# Shaping a nanobody against a helical face of a DUF7660 protein

A phenylalanine, flanked along its helix by glutamates, marked the site on the target, a DUF7660 domain-containing protein from Magnetospira sp. The binder was a nanobody (VHH). All structures and binding outcomes described here were computed, not measured.

Target sequence: MSKMDEEAYFEVLHRLEEKVSSPEDLSEFVAFLEEGYLAGAWEEQDASEYVGGIQGVLNGLEGLCMNYGYEYPEQPSWAWFARILRVAFGHS

Starting nanobody: QLQLVESGGGLVQAGGSLRLSCTASGSTFSMGWFRQGPGKEREFVAVIHLKEGSIYYVDSVKGRFTISRDNAKNTLYLQMNSLKSEDTAVYYCAAKDLDDLSKRYWGKGTRVTVSS

The predicted pose of the binder on its target:
């Protein structure tokens, strides 16, 4: 697959992620995430690989927060749900 | 059910231009173009995210293709300039319905042939 302009895409994706505060916001975010995947923003992967990616993000959540400067989430939030879904695409 | 109708395909010499159109029957979250060349898998070409106004292209068409939209007519355009033989494909309009983001709808496609 040909690659898209990833810099512009990821800037918008990050901005949308920060605004996610409801199931409706998350649904729109996930639609935008899927469009980036189809446009080649991430390596192709199957459902098992993606689910494993989610597990990897959760297992390393403290390290992820340290590396990117996030405060550790003591409680779930819609914005963190979106973030986990995004990071899971990039987790090898 | 969202319906998409493309037009504008044809035969053109290398270096030439074409403009594709796609009209949607309802409100869209995003609209874009994919293409499938002979013996190839369908590939992404360009998309506009209508709520955010963001536009993205595959690298191979950047600077040559321009996506745009007439909101009043619910119509998406793809201006294709400096066409190459590698651009030969069936071009498909695709969209997500604003009211049902779980589904992507496709047009029938419009054929573009670039001769050397």
């Amino acid at each position: 697959m040909s690659k898209m302009d990833e810099e512009a895409y990821f800037e918008v994706l990050h901005r949308l992620e920060e605004k996610v505060s409801s199931p409706e916001d998350l649904s729109e975010f996930v639609a935008f995430l899927e469009e980036g995947y189809l446009a080649g923003a991430w390596e192709e992967q199957d459902a098992s690989e993606y689910v494993g990616g989610i597990q990897g993000v959760l297992n390393g959540l403290e390290g992820l927060c340290m590396n990117y400067g996030y405060e550790y989430p003591e409680q779930p939030s819609w914005a963190w749900f979106a973030r986990i879904l995004r990071v899971a695409f990039g987790h090898s | 059910q969202l319906q998409l109708v493309e037009s504008g395909g044809g035969l053109v010499q290398a270096g030439g231009s074409l403009r594709l159109s796609c009209t949607a029957s309802g409100s869209t979250f995003s609209m874009g173009w994919f293409r499938q060349g002979p013996g190839k898998e369908r590939e992404f070409v360009a998309v506009i995210h209508l709520k955010e106004g963001s536009i993205y292209y595959v690298d191979s068409v950047k600077g040559r293709f321009t996506i745009s939209r007439d909101n009043a007519k619910n119509t998406l355009y793809l201006q294709m300039n400096s066409l190459k033989s590698e651009d030969t494909a069936v071009y498909y309009c695709a969209a997500k319905d604003l009211d049902d983001l779980s589904k992507r709808y496709w047009g029938k496609g419009t054929r573009v042939t670039v001769s050397s």

Numbering runs sequentially along each chain, without an antibody scheme. Each candidate was built from and compared with the working design, the best found up to that point.

At the start, that phenylalanine, target F32, lay against binder F29 and H49, in the first and second binding loops (CDR1 and CDR2). The third loop (CDR3) paired K96 and R104 with target E34.

## The polar contacts and the edge of CDR2

The first candidate, carrying S30D and Y56H, was predicted to engage the target less strongly than the starting nanobody. Binder S30 in CDR1 had hydrogen-bonded to target E35, while Y56, at the edge of CDR2, had rested against target A8 and Y9. Aspartate may have repelled the glutamate, but no reliable complex emerged to show this.

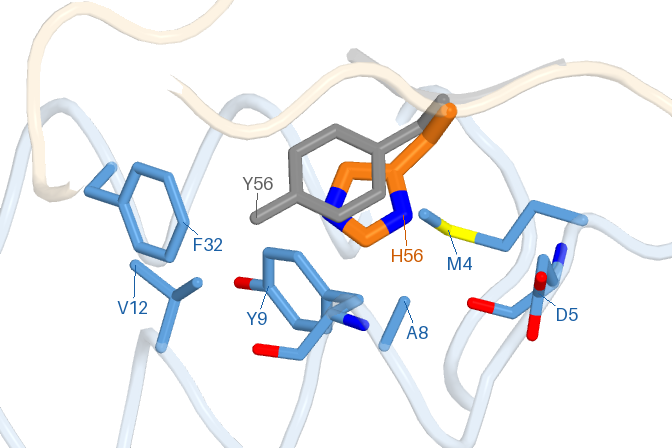
Y56H is overlaid on the earlier pose near target A8 and Y9, with the old side chain gray, the new one orange and target residues blue. Here and below, any dashes link polar atoms that lie close in one sampled model; the text counts only contacts that most of the models share.

The computed effect of K51R, Y56R and L101V on binding was a reduction. Binder K51 had formed a salt bridge with target E28, and L101 in CDR3 had touched target E28 and A31. The new placement was uncertain. Position 51 kept its charge, but valine's shorter reach or an arginine beside target A8 and Y9 could have cost packing.

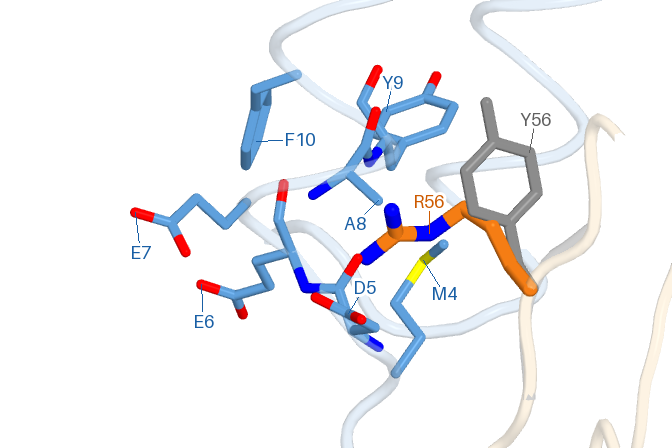
Y56R is superimposed on the earlier pose beside target D5, A8 and Y9.

For S30N with E52D, binding was expected to be weaker than the working design's. Binder E52 in CDR2 had touched target V12 and paired with R15. Aspartate is one carbon shorter and may have fallen short of them, while asparagine may have disturbed the hydrogen bond to target E35. The candidate could not be positioned with confidence.

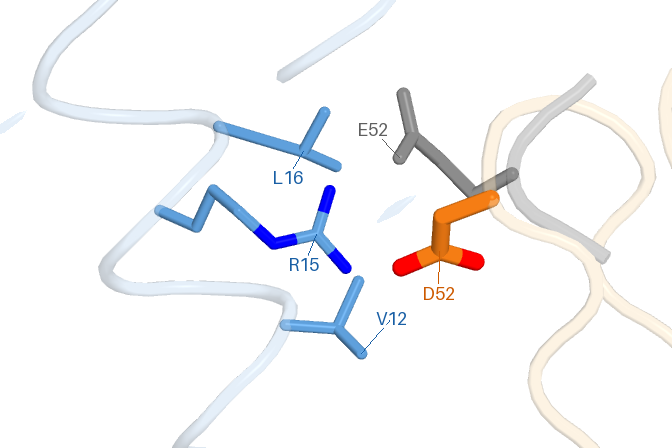
E52D is laid over the earlier pose near target V12, R15 and L16.

The candidate combining F29Y, S54M and Y56F was modelled as engaging the target more strongly than the working design. Binder S54 had only grazed target V12, whereas methionine reached A8, V12 and F32. Binder F56 kept target Y9 and exchanged A8 for M1 and D5, and binder Y29 kept target A31 but lost F32. Binder K51 also settled against target E28, although E52 came close to that same negative charge.

A flexible, nonpolar side chain covering a hydrophobic patch offered a plausible explanation, but no mutation was tested alone. All three were carried forward.

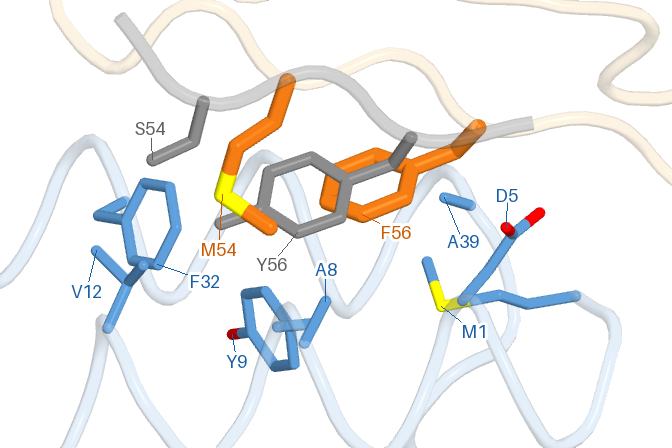
Y56F and S54M are shown with target M1, D5, A8, Y9, V12 and F32.

## The salt bridges and neighbouring packing

The predicted effect of K51A and F56Y, judged against the new working design, was a large reduction in binding. Alanine could not maintain the salt bridge to target E28, and tyrosine returned a hydroxyl to the ring that had met target M1, D5 and Y9. Either could have contributed, and no dependable pose was found.

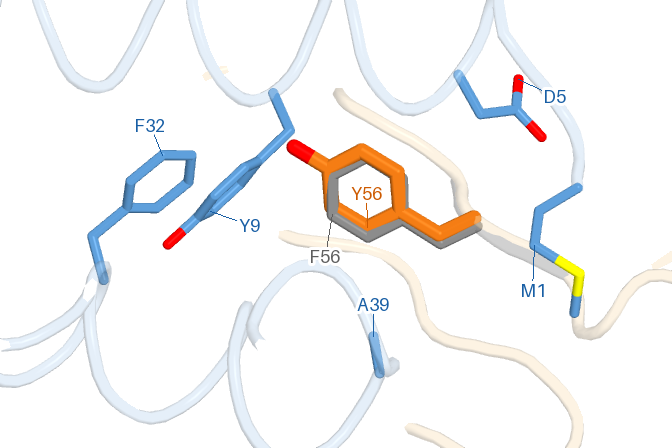
F56Y appears beside target M1, D5 and Y9.

With Y29A, V47K and K51L, binding was expected to be far weaker than the working design's. The mutations removed the ring lying against target A31, put a long, charged side chain where valine had just brushed target E35, and took away the positive partner of target E28. The geometry remained unresolved, but the new lysine apparently did not compensate.

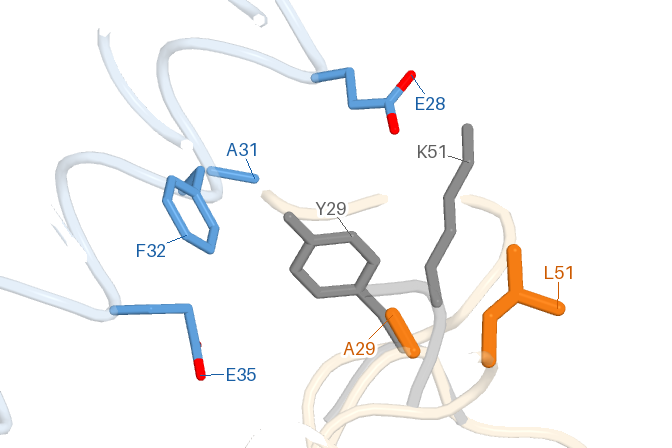
K51L and Y29A are overlaid on the earlier pose near target E28, A31 and F32.

The V47A, E52D and K96Q candidate was predicted to engage the target far less strongly than the working design. Binder V47 had made little contact, but E52 and K96 had formed salt bridges with target R15 and E34, respectively. Shortening one and neutralizing the other may have undermined both pairs, though no trustworthy structure was obtained.

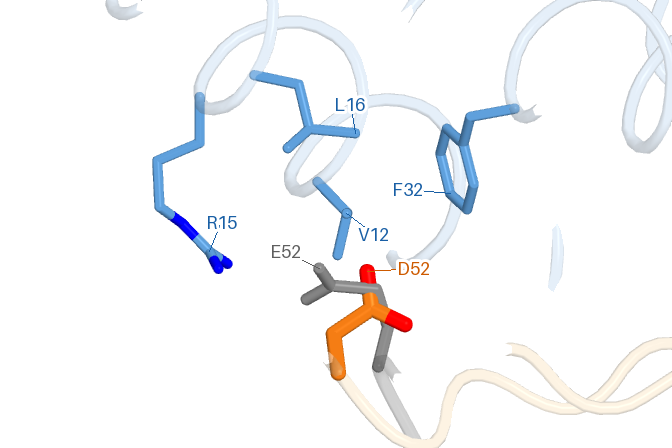
E52D is shown near target V12, R15, L16 and F32.

The modelled effect of E52W and K96W on binding was a steep reduction. The same two salt bridges lost their binder charges, this time to bulky rings. The candidate found no convincing placement, and the added hydrophobic surface seemed a poor substitute for charge pairing.

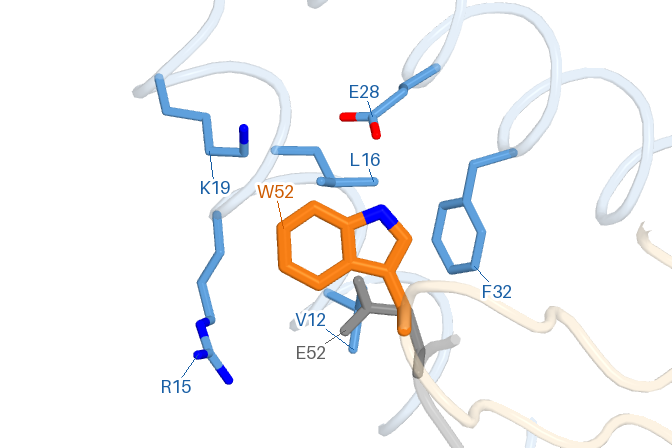
E52W appears among target V12, R15, L16 and F32.

For M54A with F56Y, the expectation was weaker binding than the working design's. Alanine was probably too small to span target A8, V12 and F32 as methionine had. The new contacts could not be established, and the hydroxyl added at binder position 56 may have shared the cost.

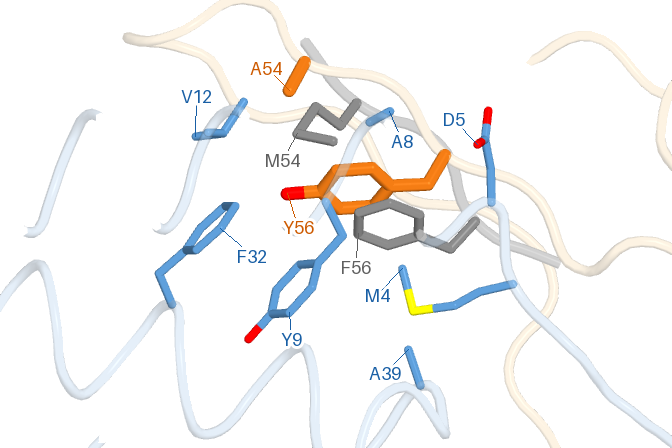
F56Y and M54A are drawn with target D5, A8, Y9, V12 and F32.

A candidate bearing S30G and L101F was computed to engage the target much less strongly than the working design. Glycine removed the hydroxyl that had bonded to target E35, and phenylalanine may have crowded target E28 and A31, where leucine had fitted. With the pose uncertain, neither cause could be confirmed.

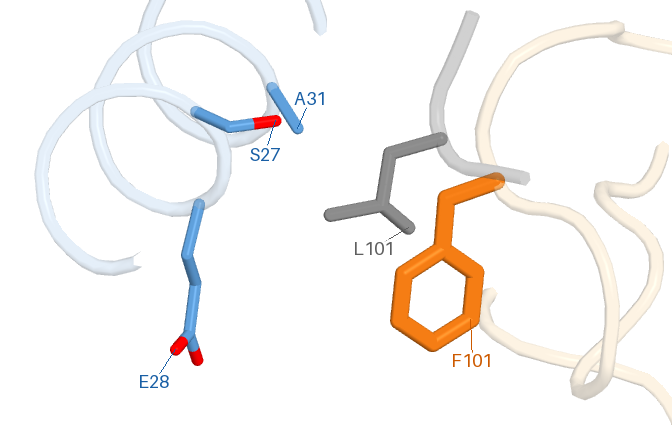
L101F is superimposed on the earlier pose beside target S27, E28 and A31.

The predicted effect of K51G and M54A was a reduction in binding. CDR2 gave up both the charge facing target E28 and most of the side chain covering target A8, V12 and F32. This presumably loosened the loop's hold, although no reliable arrangement emerged. The working design still carried only F29Y, S54M and Y56F.

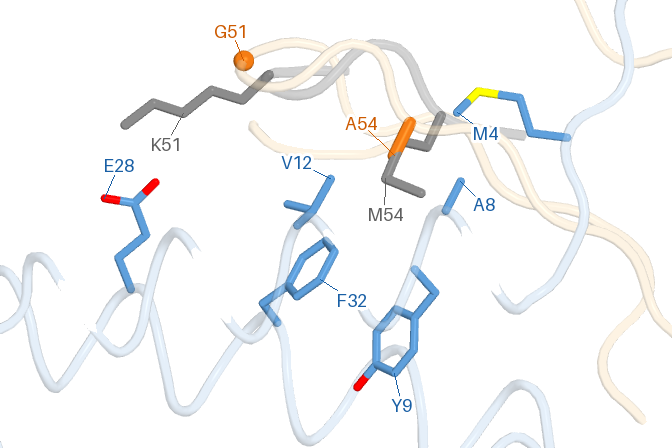
M54A and K51G are shown with target A8, V12, E28 and F32.

## The centre of the site, around target F32

For H49V with L98Y, binding was expected to be far stronger than the working design's. Binder H49 had touched target F32, and valine met both F32 and E35. Nearby, binder Y29 gained a hydrogen bond to the backbone of target F32, and binder E52 came to rest against that residue.

A compact, nonpolar side chain may have suited the aromatic ring better and let its neighbours settle. Binder position 98 in CDR3 had no persistent target contact before or after, but an indirect contribution could not be excluded. Both mutations entered the working design.

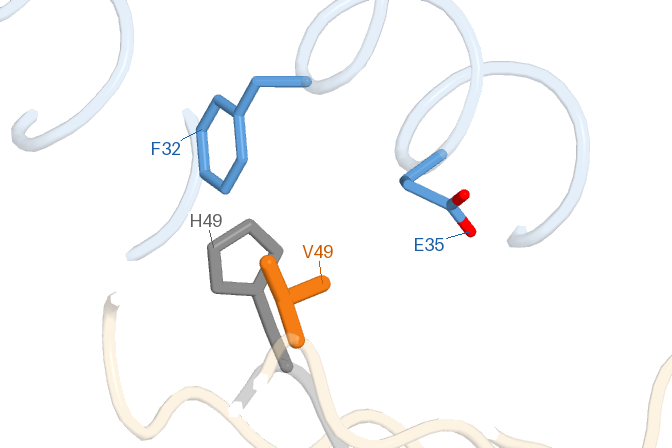
H49V appears beside target F32 and E35.

The K51G, E52T and F56Y candidate was predicted to engage the target far less strongly than this working design. Glycine lost the salt bridge and packing with target E28. Threonine only skimmed target V12 and F32, where glutamate had lain against both and L16, and tyrosine kept target M1 and Y9 but lost D5. These losses apparently outweighed any relief from removing a negative charge near target E28.

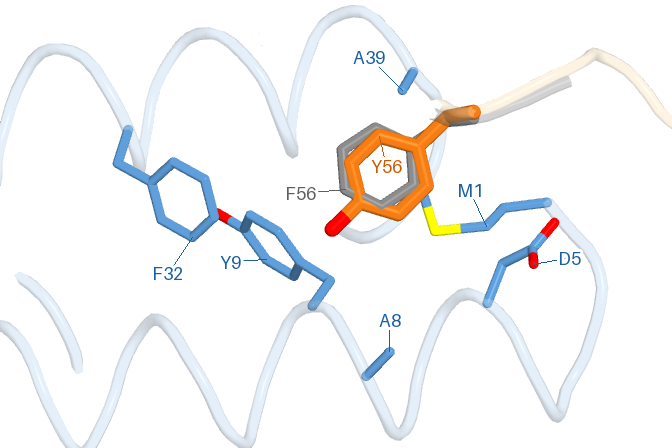
F56Y is drawn with target M1, D5, A8 and Y9.

## The patch beside the target's N-terminus

The computed effect of F56M and D97S on binding was an improvement. Binder M56 kept target M1 and Y9, gave up D5, and reached E35, G36 and A39, suggesting that a flexible chain followed this surface better than a rigid ring. Binder position 97 made no lasting target contact in either form, though serine may have altered CDR3.

Elsewhere, binder Y98 gained a hydrogen bond to target E28, binder D59 gained one to the backbone of target M1, and binder K62 leaned against target D5. Binder E52 no longer sat close to target E28 or F32, and K51 lost its packing with target E28 while keeping the salt bridge. Both mutations were retained, their separate contributions unknown.

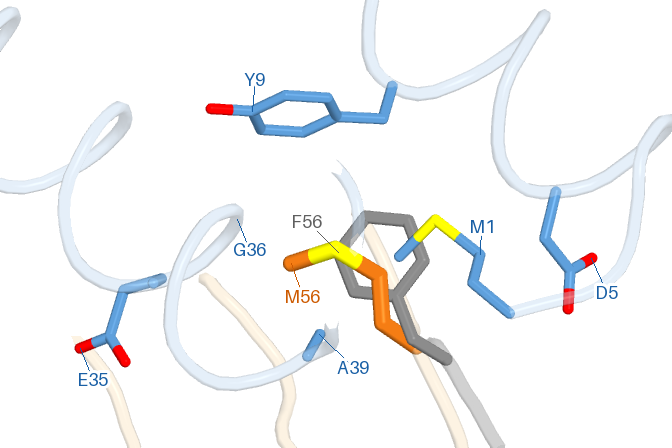
F56M is shown among target M1, Y9, E35, G36 and A39.

For E52W with M56W, binding was expected to be weaker than the updated working design's. Binder W52 kept target V12 and L16 and added F32, but lost the salt bridge to R15. Binder W56 added target D5 and F32 and lost G36. Although binder M54 gained contact with target V12, D59 lost its packing with target M1 and its hydrogen bond to the S2 backbone, and binder K62 lost its packing with target D5. The large rings may have made their contacts at their neighbours' expense.

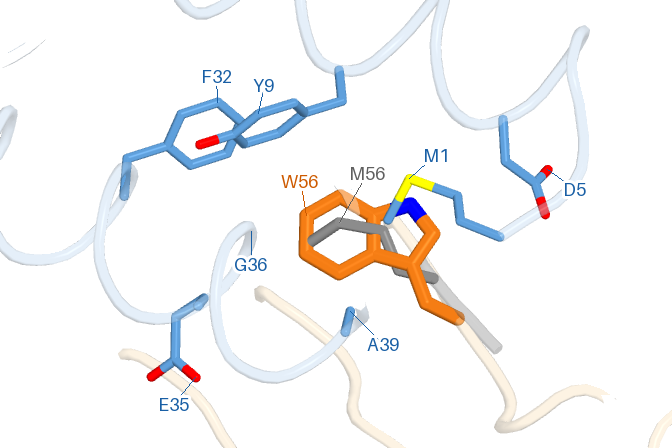
M56W appears with target M1, D5, Y9, F32, E35 and A39.

## CDR1 and CDR2 along the acidic helix

The S30K and E52Y candidate was modelled as engaging the target far less strongly than the working design. Lysine might have complemented target E35 in charge, but was perhaps too long for the space where serine had bonded. Tyrosine could not reproduce the salt bridge to target R15. No credible pose was available to separate these explanations.

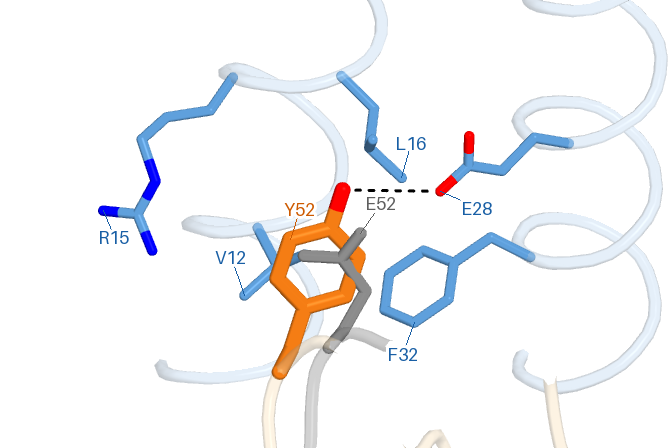
E52Y is shown near target V12, R15, L16 and F32.

The predicted effect of Y29K and K51N was a large reduction in binding. Binder Y29 had touched target A31 and bonded to the F32 backbone, and binder K51 had paired with target E28, but neither replacement held a consistent contact. Binder E52 also lost its salt bridge to target R15, while M56 and K62 lost packing with target G36 and D5, respectively. The disturbance thus seemed to spread across the interface.

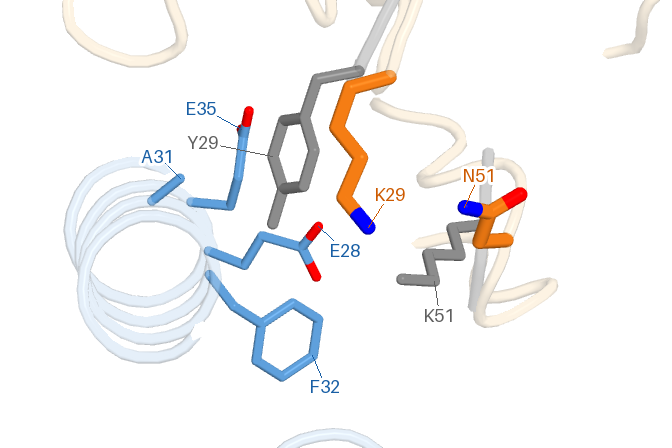
Y29K and K51N are drawn with target E28, A31, F32 and E35.

## The interface as a whole

The best design overall carried F29Y, H49V, S54M, Y56M, D97S and L98Y. It was predicted to bind far more strongly than the starting nanobody, and its interface was modelled with confidence.

Final nanobody: QLQLVESGGGLVQAGGSLRLSCTASGSTYSMGWFRQGPGKEREFVAVIVLKEGMIMYVDSVKGRFTISRDNAKNTLYLQMNSLKSEDTAVYYCAAKSYDDLSKRYWGKGTRVTVSS

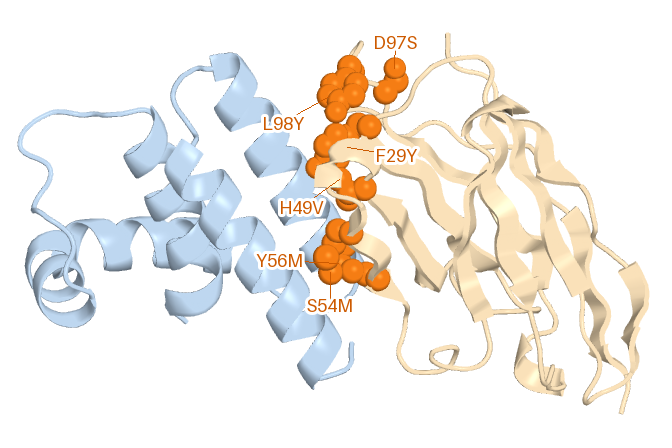
The whole final complex is shown with the target pale blue, the binder pale orange and the side chains that differ from the start as orange spheres.

Because mutations always came in groups, the preferences of single positions remained inferences. At the centre, the predictions favored nonpolar binder side chains of moderate size: valine at 49 against target F32, methionine at 54 against target A8, Y9 and F32, and methionine at 56 between target Y9 and A39. Binder F44 and L101 extended this packing to target L38 and A31, respectively.

Around that centre, the predictions favored well-matched polar partners. Binder Y29, S30 and Y98 hydrogen-bonded to the target's F32 backbone, E35 and E28, respectively, and binder D59 held the target's N-terminal backbone. Salt bridges joined binder K51 to target E28, E52 to target R15, K62 to target D5, K96 to target E34, and R104 to target E34 and E35.

Every candidate that replaced binder S30, K51, E52, K96 or L101 was predicted to bind less well, even when the replacement was chemically similar. The predictions therefore favored keeping the small hydroxyl at 30, the leucine at 101 and both the length and charge of the salt-bridging side chains, while avoiding alanine at 54 and large aromatic rings in place of charged partners.